# Substitutions in a nanobody directed at a glyoxalase-family protein

The target is a glyoxalase/fosfomycin resistance/dioxygenase domain-containing protein.

Target sequence: MQADVFHLAYPIKDKEDTRLFYRDILGCSVGREAKNWIDFNFFGHQLSFHIRPDAFTGPSVTNDVDGKKVPVRHFGAVLDWQDWHVLRDRLVEFNIEFVIKPYIRFKGETGEQATMFFLDPSGNALEFKSFKDRSQIFAP

Starting nanobody, numbered sequentially rather than by an antibody scheme: EVQLVESGGRLVRTGGSLRLSCAASGDLSRVLIYGWFRQAPGKEREVVAEILYKRDSTWHADFVKGRFTISRDNAKNTVYLQMNSLKPEDTAVYYCAATELLKGYSFKRHWGQGTQVTVSS

Backbone model:
């Protein structure tokens, strides 16, 4: 069994800042919305946000990744190689601050992959990855 | 600080056309998005159209799609709203907005003083 569309839900601090970031910066179309929640078509998947500022008052849980503290909870998409670079260039052009700047892991090797990490306006962490050889996405 | 001055609002007949201009000045280095918003009497301000800095990427509200077009001239730091097929429902004060990304992943929106558009029956 294989799902057609992935569904994900996260808290946010402010609906209009979130709309600006996801719709206008990332290029995601808006789905349904109400006073306290908003959905996006997130690279072909359903991303649902609920306004819950109280979700951001506790301590942050992070891992050390490449010398940076990266939130354990993060989400994103695996893009094809060209689309990943298009998105990277767009984010750099808009001066988006990265937690992990765009770079290539395992360059020249079988598992060669691109990655970048950044935060949305609420502090939710996003990671966008791409694999030079897409057969490697699920490789053991 | 970012400063925005709108111009071009006036009285037009139903079916007519009008072009609004928004001149931007000040430190524009962190502006990501320019937009047009409108506010009719007794109603909340609503977004009409937005354009991304240094790109052809635009967004238009459904209620103006096909009639209004946002554009820019980077050499003049000016953003335009071409309004065609105007309806009485388009009567409002139109505001130019510039949105910048601040440290800490927050956005700040700057507003002009507004320009009145009135569409007569």
């Amino acid at each position: 069994m294989q799902a057609d569309v992935f569904h994900l839900a996260y808290p946010i601090k402010d609906k209009e800042d979130t709309r600006l970031f996801y719709r206008d910066i990332l290029g995601c179309s808006v789905g349904r919305e109400a006073k306290n929640w908003i959905d996006f078509n997130f690279f072909g998947h359903q991303l649902s946000f609920h306004i819950r500022p109280d979700a951001f008052t506790g301590p942050s849980v992070t891992n050390d990744v490449d010398g940076k503290k990266v939130p354990v909870r993060h989400f994103g998409a695996v893009l094809d190689w060209q689309d990943w670079h298009v998105l990277r260039d767009r984010l750099v052009e808009f001066n988006i601050e990265f937690v992990i700047k765009p770079y290539i892991r395992f360059k020249g090797e079988t598992g060669e992959q691109a990655t970048m990490f950044f935060l949305d306006p609420s502090g939710n962490a996003l990671e966008f990855k791409s694999f030079k050889d897409r057969s490697q996405i699920f490789a053991p | 600080e970012v400063q925005l001055v709108e111009s071009g609002g006036r009285l037009v007949r139903t079916g007519g056309s009008l072009r609004l201009s928004c001149a931007a000045s000040g430190d524009l280095s962190r502006v990501l998005i320019y937009g047009w918003f409108r506010q009719a009497p007794g109603k909340e301000r609503e977004v009409v159209a937005e354009i991304l800095y240094k790109r052809d990427s635009t967004w238009h509200a459904d209620f103006v799609k096909g009639r209004f077009t946002i554009s820019r001239d980077n050499a003049k730091n000016t953003v335009y709203l071409q309004m065609n097929s105007l309806k009485p429902e388009d009567t409002a004060v139109y505001y130019c907005a510039a949105t910048e990304l601040l440290k800490g992943y927050s956005f700040k929106r700057h507003w002009g003083q507004g320009t009145q558009v009135t569409v007569s029956s």

All structures and effects on binding described here are computational predictions, not measurements.

1. The first variant changes L to I at position 52 (CDR2) and R to M at position 109 (CDR3). It ranks lower than the starting design, which remains the running best. Originally, binder L52 rests against target D24 and F94, and binder R109 grazes target L20. The variant cannot be placed reliably on the target, so contacts do not explain the decline.

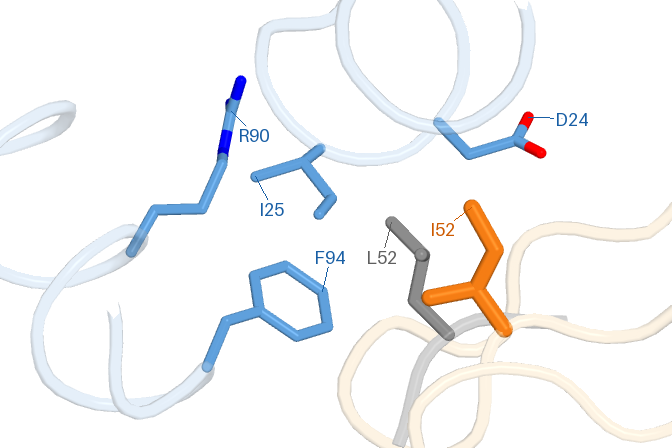
L to I at position 52 near target D24, I25, R90 and F94, with the old side chain gray, the new one orange and target residues blue. Throughout, dashed lines are the polar contacts of just the one model drawn; a bond that most other predictions lack is treated as absent in the text.

2. Substituting L to V at position 32 (CDR1) and Y to F at position 105 (CDR3) leaves the rank about level, and neither is retained. Binder V32 still meets target F94. Lacking the hydroxyl, binder F105 loses a hydrogen bond to the backbone of target E97, but stays against L119 and adds F21 and I96. The added nonpolar contact may offset the lost bond.

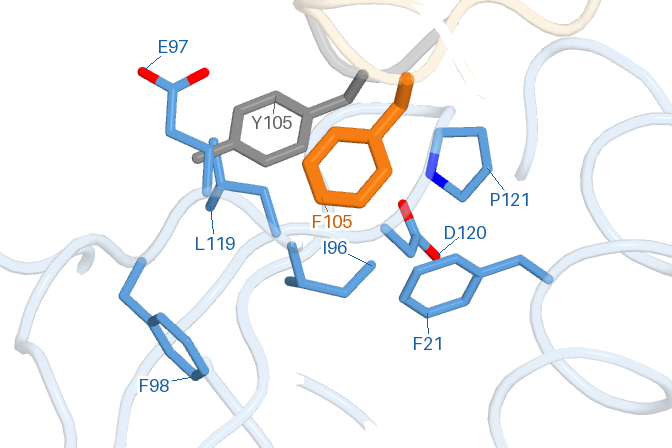
Y to F at position 105, with target F21, I96, E97 and L119.

3. With I to N at position 33 (CDR1) and K to P at position 103 (CDR3), the variant ranks far higher and becomes the running best. Binder I33 lies against target L20 and D24, whereas N33 hydrogen-bonds to D24; an amide plausibly suits that carboxylate better than a hydrocarbon does. Binder P103 gives up a marginal contact with target E97 and may stiffen its loop. The pose also shifts, bringing binder Y105 onto target F21 and I96 and breaking the salt bridge from binder R55 to target E93. Neither substitution can be credited alone.

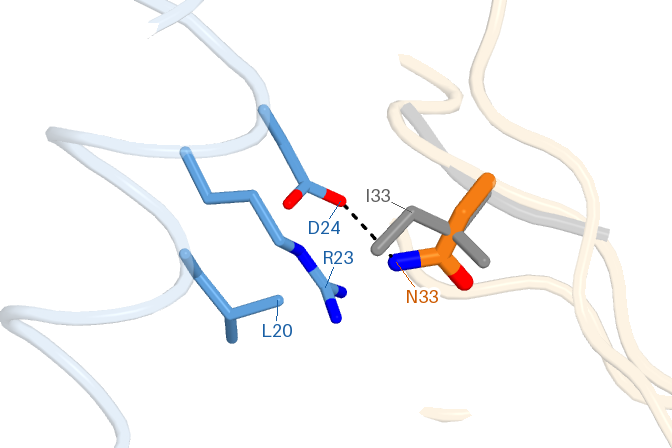
I to N at position 33 beside target L20, R23 and D24, with the old binder superimposed on the new pose.

4. Pairing L to I at position 32 with F to E at position 107 (CDR3) ranks far lower and is discarded. In the running best, binder L32 touches target D24, I25 and F94, while binder F107 covers target D17, L20 and P121. No dependable pose emerges for the variant. A carboxylate probably fits poorly on a largely nonpolar patch beside an aspartate, although the altered branching at position 32 may contribute.

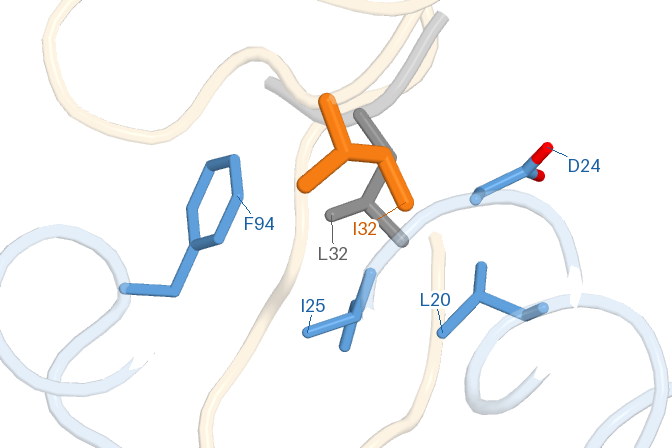
L to I at position 32, with target L20, D24, I25 and F94.

5. The variant carrying L to M at position 32 and Y to R at position 105 ranks far lower, so the running best stands. Binder M32 keeps the leucine's partners. Binder Y105 spans target F21, I96, L119, D120 and P121 and hydrogen-bonds to the L119 backbone, whereas R105 only leans on L119 and bonds to the D120 backbone. The likelier cause is that a charged side chain covers this mostly hydrophobic surface poorly.

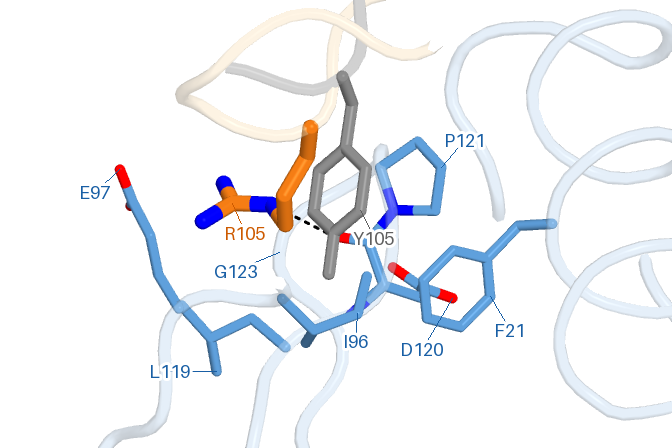
Y to R at position 105, with target F21, I96, L119, D120 and P121.

6. Changing S to N at position 29 (CDR1) and R to F at position 55 (CDR2) gives a higher rank, and both are carried forward. Binder residue 29 stays marginal, near target F94. Binder R55 only brushes target R90, a like charge, whereas F55 settles against D24, I25, G27 and R90. Binder K54 and L101 also gain contact with target F94. Exchanging possible repulsion for a broad aromatic face may explain the gain, though that substitution is not tested alone.

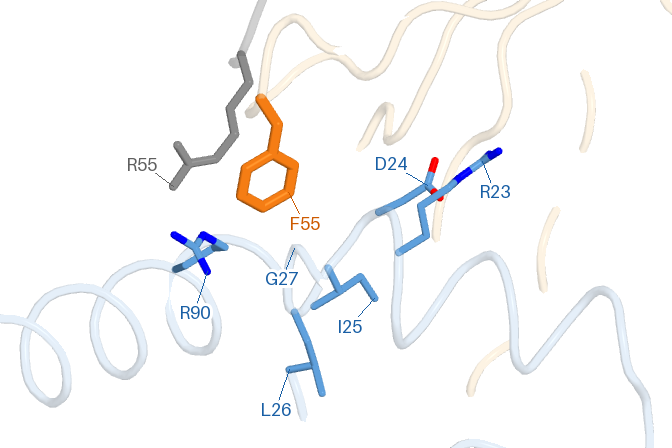
R to F at position 55, with target D24, I25, G27 and R90.

7. Together, L to N at position 101 (CDR3) and Y to F at position 105 rank lower and are dropped. Binder L101 sits against target F94, while the polar N101 merely skims I25, F94 and I96. Binder F105 keeps the ring's contacts but loses the hydrogen bond to the backbone of target L119. Since variant 2 tolerates phenylalanine, weaker nonpolar contact at position 101 is a reasonable suspect, although the pose has since moved.

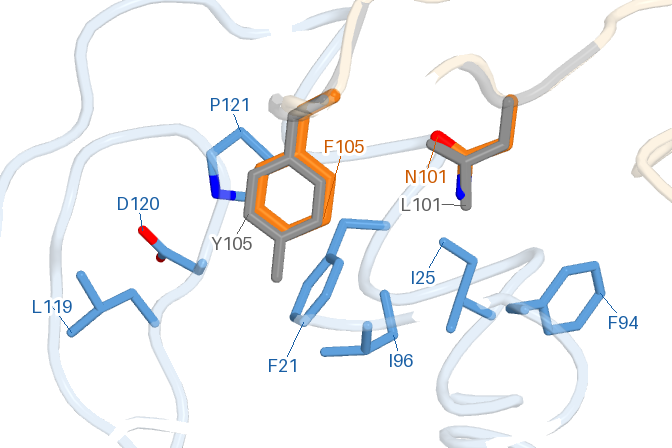
Y to F at position 105 and L to N at position 101, with target F21, I25, F94, I96 and L119.

8. In CDR2, E to V at position 50 and L to F at position 52 produce a lower-ranking variant, which is set aside. Binder E50 forms a salt bridge with target R23, whereas V50 has no lasting contact. The larger binder F52 reaches target D24 as well as R23, while binder F55 loses target I25. The extra bulk apparently fails to compensate for the missing charge pair.

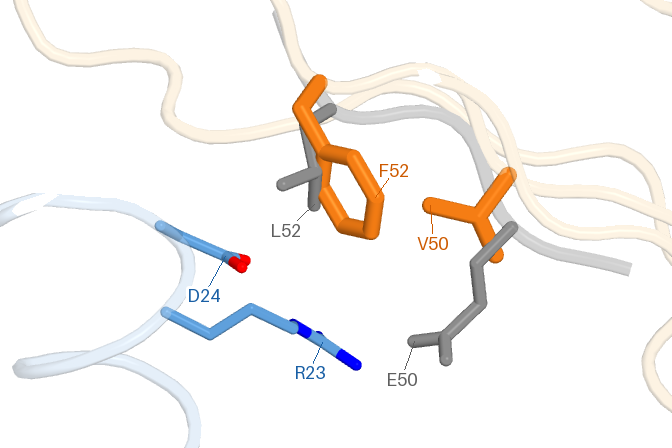
L to F at position 52 and E to V at position 50, with target R23 and D24.

9. When F to D at position 55 accompanies L to D at position 101, the design ranks far lower, and neither is kept. Binder D55 loses the ring's contacts with target D24, I25, G27 and R90, and neighbouring binder K54 loses its salt bridge to target E93. Binder D101 still touches target F94, but now sets a charge against a hydrophobic ring. Both aspartates seem ill suited to a surface rich in nonpolar and acidic groups.

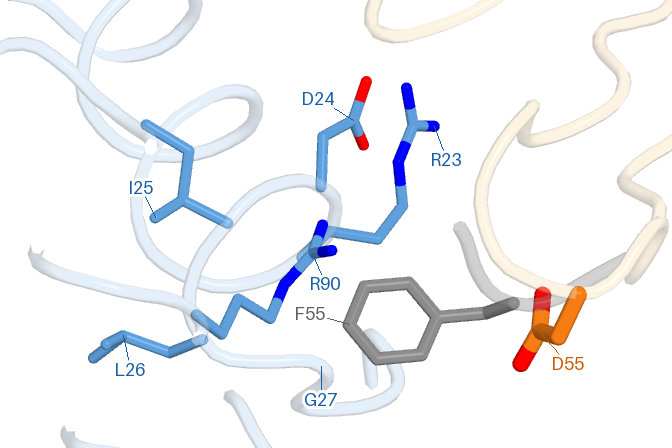
F to D at position 55, with target D24, I25, G27 and R90.

10. This variant combines L to R at position 52 with Y to G at position 105. It ranks far lower, leaving the running best unchanged. Binder L52 contacts target R23; R52 adds a salt bridge to target D24, but brings its charge close to that same arginine. Binder G105 retains only a faint touch on target P121. Uncovering the surface around target F21 and L119 probably costs more than the new bridge returns.

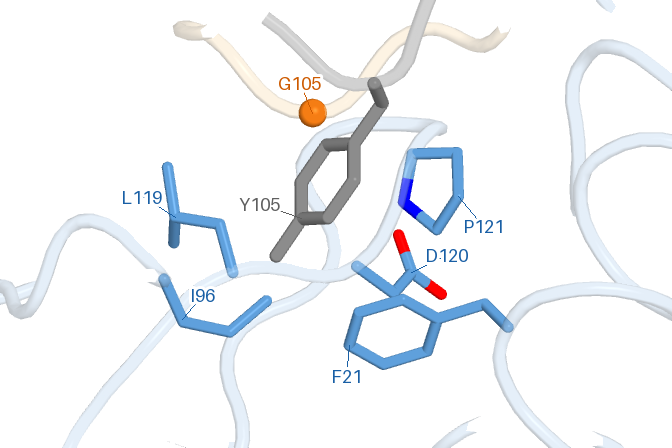
Y to G at position 105, with target F21, I96, L119, D120 and P121.

11. Introducing L to G at position 32 and Y to F at position 105 yields a far lower rank, and the pair is not adopted. The variant's placement is too uncertain for its contacts to be read. Other variants containing F105 fare less badly, which points tentatively to the glycine: it removes the side chain lying against target D24, I25 and F94 and may loosen CDR1.

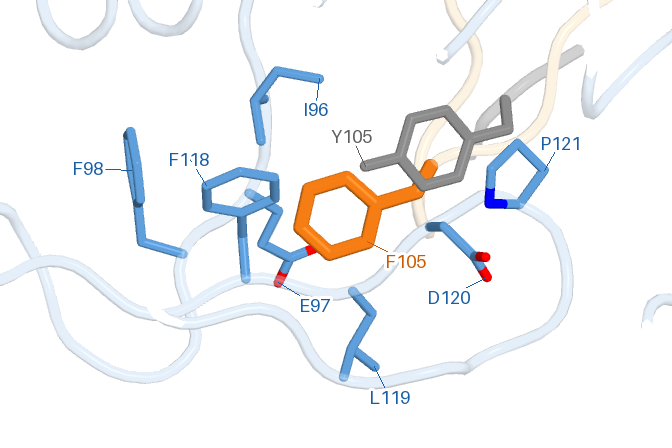
Y to F at position 105, with target I96, E97, L119 and P121.

12. With S to E at position 57 and T to S at position 58, both in CDR2, the design ranks higher and becomes the running best. Neither original residue touches the target consistently, nor does binder S58, but binder E57 forms a salt bridge with target R90. Binder F55 now lies against target R90, E93 and F94, and binder L32 trades target I25 for L20. The new charge pair is a plausible explanation, though an indirect effect of S58 cannot be excluded.

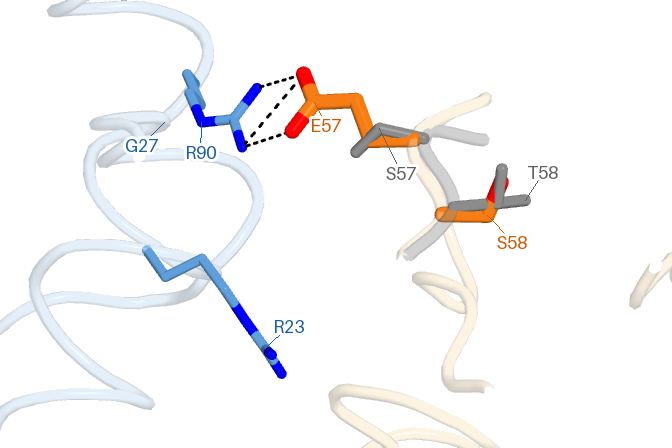
S to E at position 57 and T to S at position 58 near target R23, G27 and R90, with the old binder superimposed on the new pose.

13. The substitutions F to I at position 55 and Y to G at position 105 rank far lower and are rejected. Binder I55 scarcely reaches target R90 and loses E93 and F94. Binder G105 has no persistent partner, where the tyrosine covers target F21 and L119 to P121. Separate patches lose coverage at once, so the decline cannot be apportioned between them.

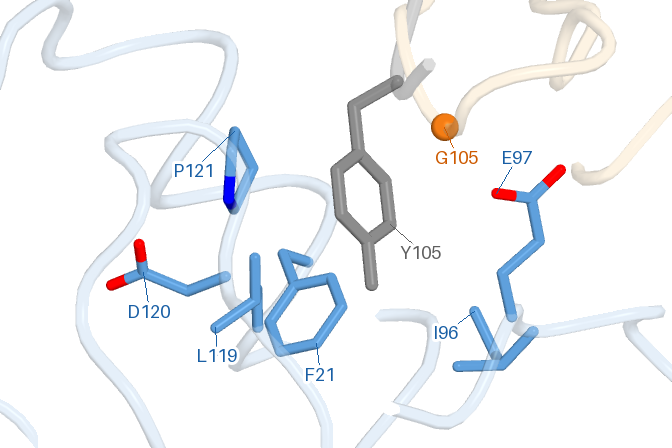
Y to G at position 105, with target F21, L119, D120 and P121.

14. A variant with N to S at position 29 and Y to V at position 105 ranks about the same, and the running best is retained. Neither residue at binder position 29 engages the target steadily. Binder V105 loses target L119 and its backbone hydrogen bond but keeps F21, D120 and P121. Meanwhile, the backbone of binder G104 bonds to target E97, and binder T99 and F107 gain target L20 and F21, respectively. A smaller nonpolar side chain thus seems adequate when nearby residues compensate.

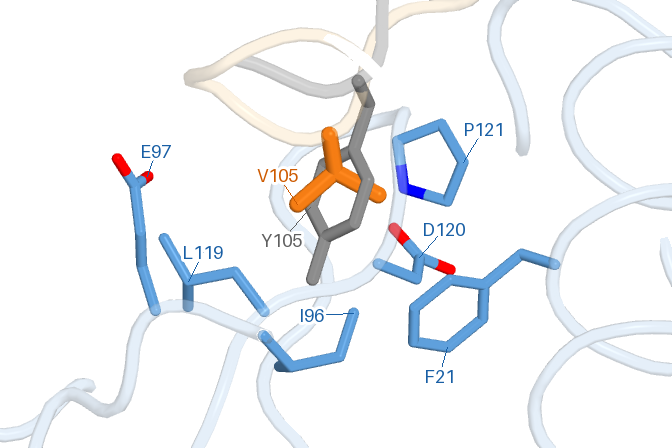
Y to V at position 105, with target F21, E97, L119, D120 and P121.

15. Combining W to Y at position 59 (CDR2) with F to T at position 107 ranks far lower, and neither is carried forward. Binder Y59 keeps target R23 but loses D24. Binder T107 only grazes target L20, whereas the phenylalanine spans D17, L20, I25 and P121. The pose shifts, breaking the salt bridge from binder E57 to target R90 and drawing binder F55 off target E93 and F94. One or both of the original rings may help orient the whole nanobody.

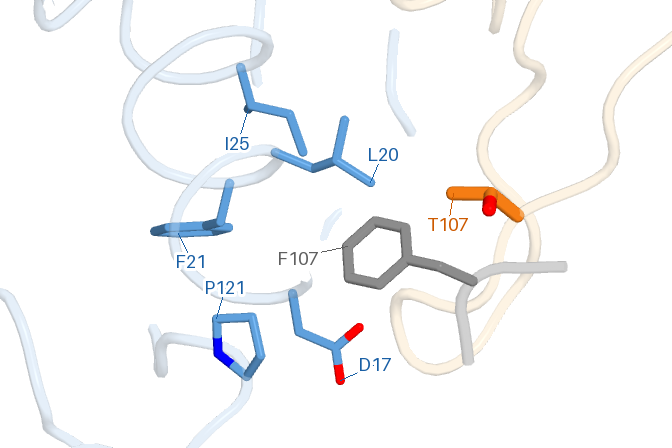
F to T at position 107, with target D17, L20, F21, I25 and P121.

The best design overall is variant 12, which ranks far higher than the start and has a confidently predicted interface. It carries the substitutions of variants 3, 6 and 12, giving binder N29, N33, F55, E57, S58 and P103.

Final sequence: EVQLVESGGRLVRTGGSLRLSCAASGDLNRVLNYGWFRQAPGKEREVVAEILYKFDESWHADFVKGRFTISRDNAKNTVYLQMNSLKPEDTAVYYCAATELLPGYSFKRHWGQGTQVTVSS

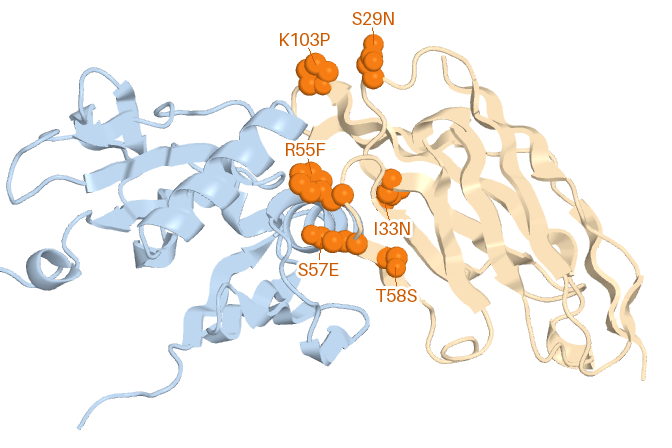
The whole final complex, with the target pale blue, the binder pale orange and side chains that differ from the start as orange spheres.

Against this target, the predictions favor broad nonpolar coverage. In CDR3, this means an aromatic ring at position 107 over target L20, I25 and P121, a leucine at 101 near target I25, and a hydrophobic side chain at 105 against target F21 and P121. Tyrosine serves at 105, although phenylalanine and valine each appear in a variant of unchanged rank. In the other loops, the favored residues are leucine at 32 against target L20 and F94, leucine at 52 beside target D24, phenylalanine at 55 along target R90, E93 and F94, and tryptophan at 59 over target R23 and D24.

The predictions also favor a matched partner for the site's charged residues: binder N33 for target D24, binder E50 for target R23, binder K54 for target E93, and binder E57 for target R90. They disfavor glycine at binder positions 32 and 105, charged or small polar residues at 55, 101, 105 and 107, and removal of the acid at 50. Because every variant contains a pair of substitutions, each of these preferences remains an inference about predicted binding.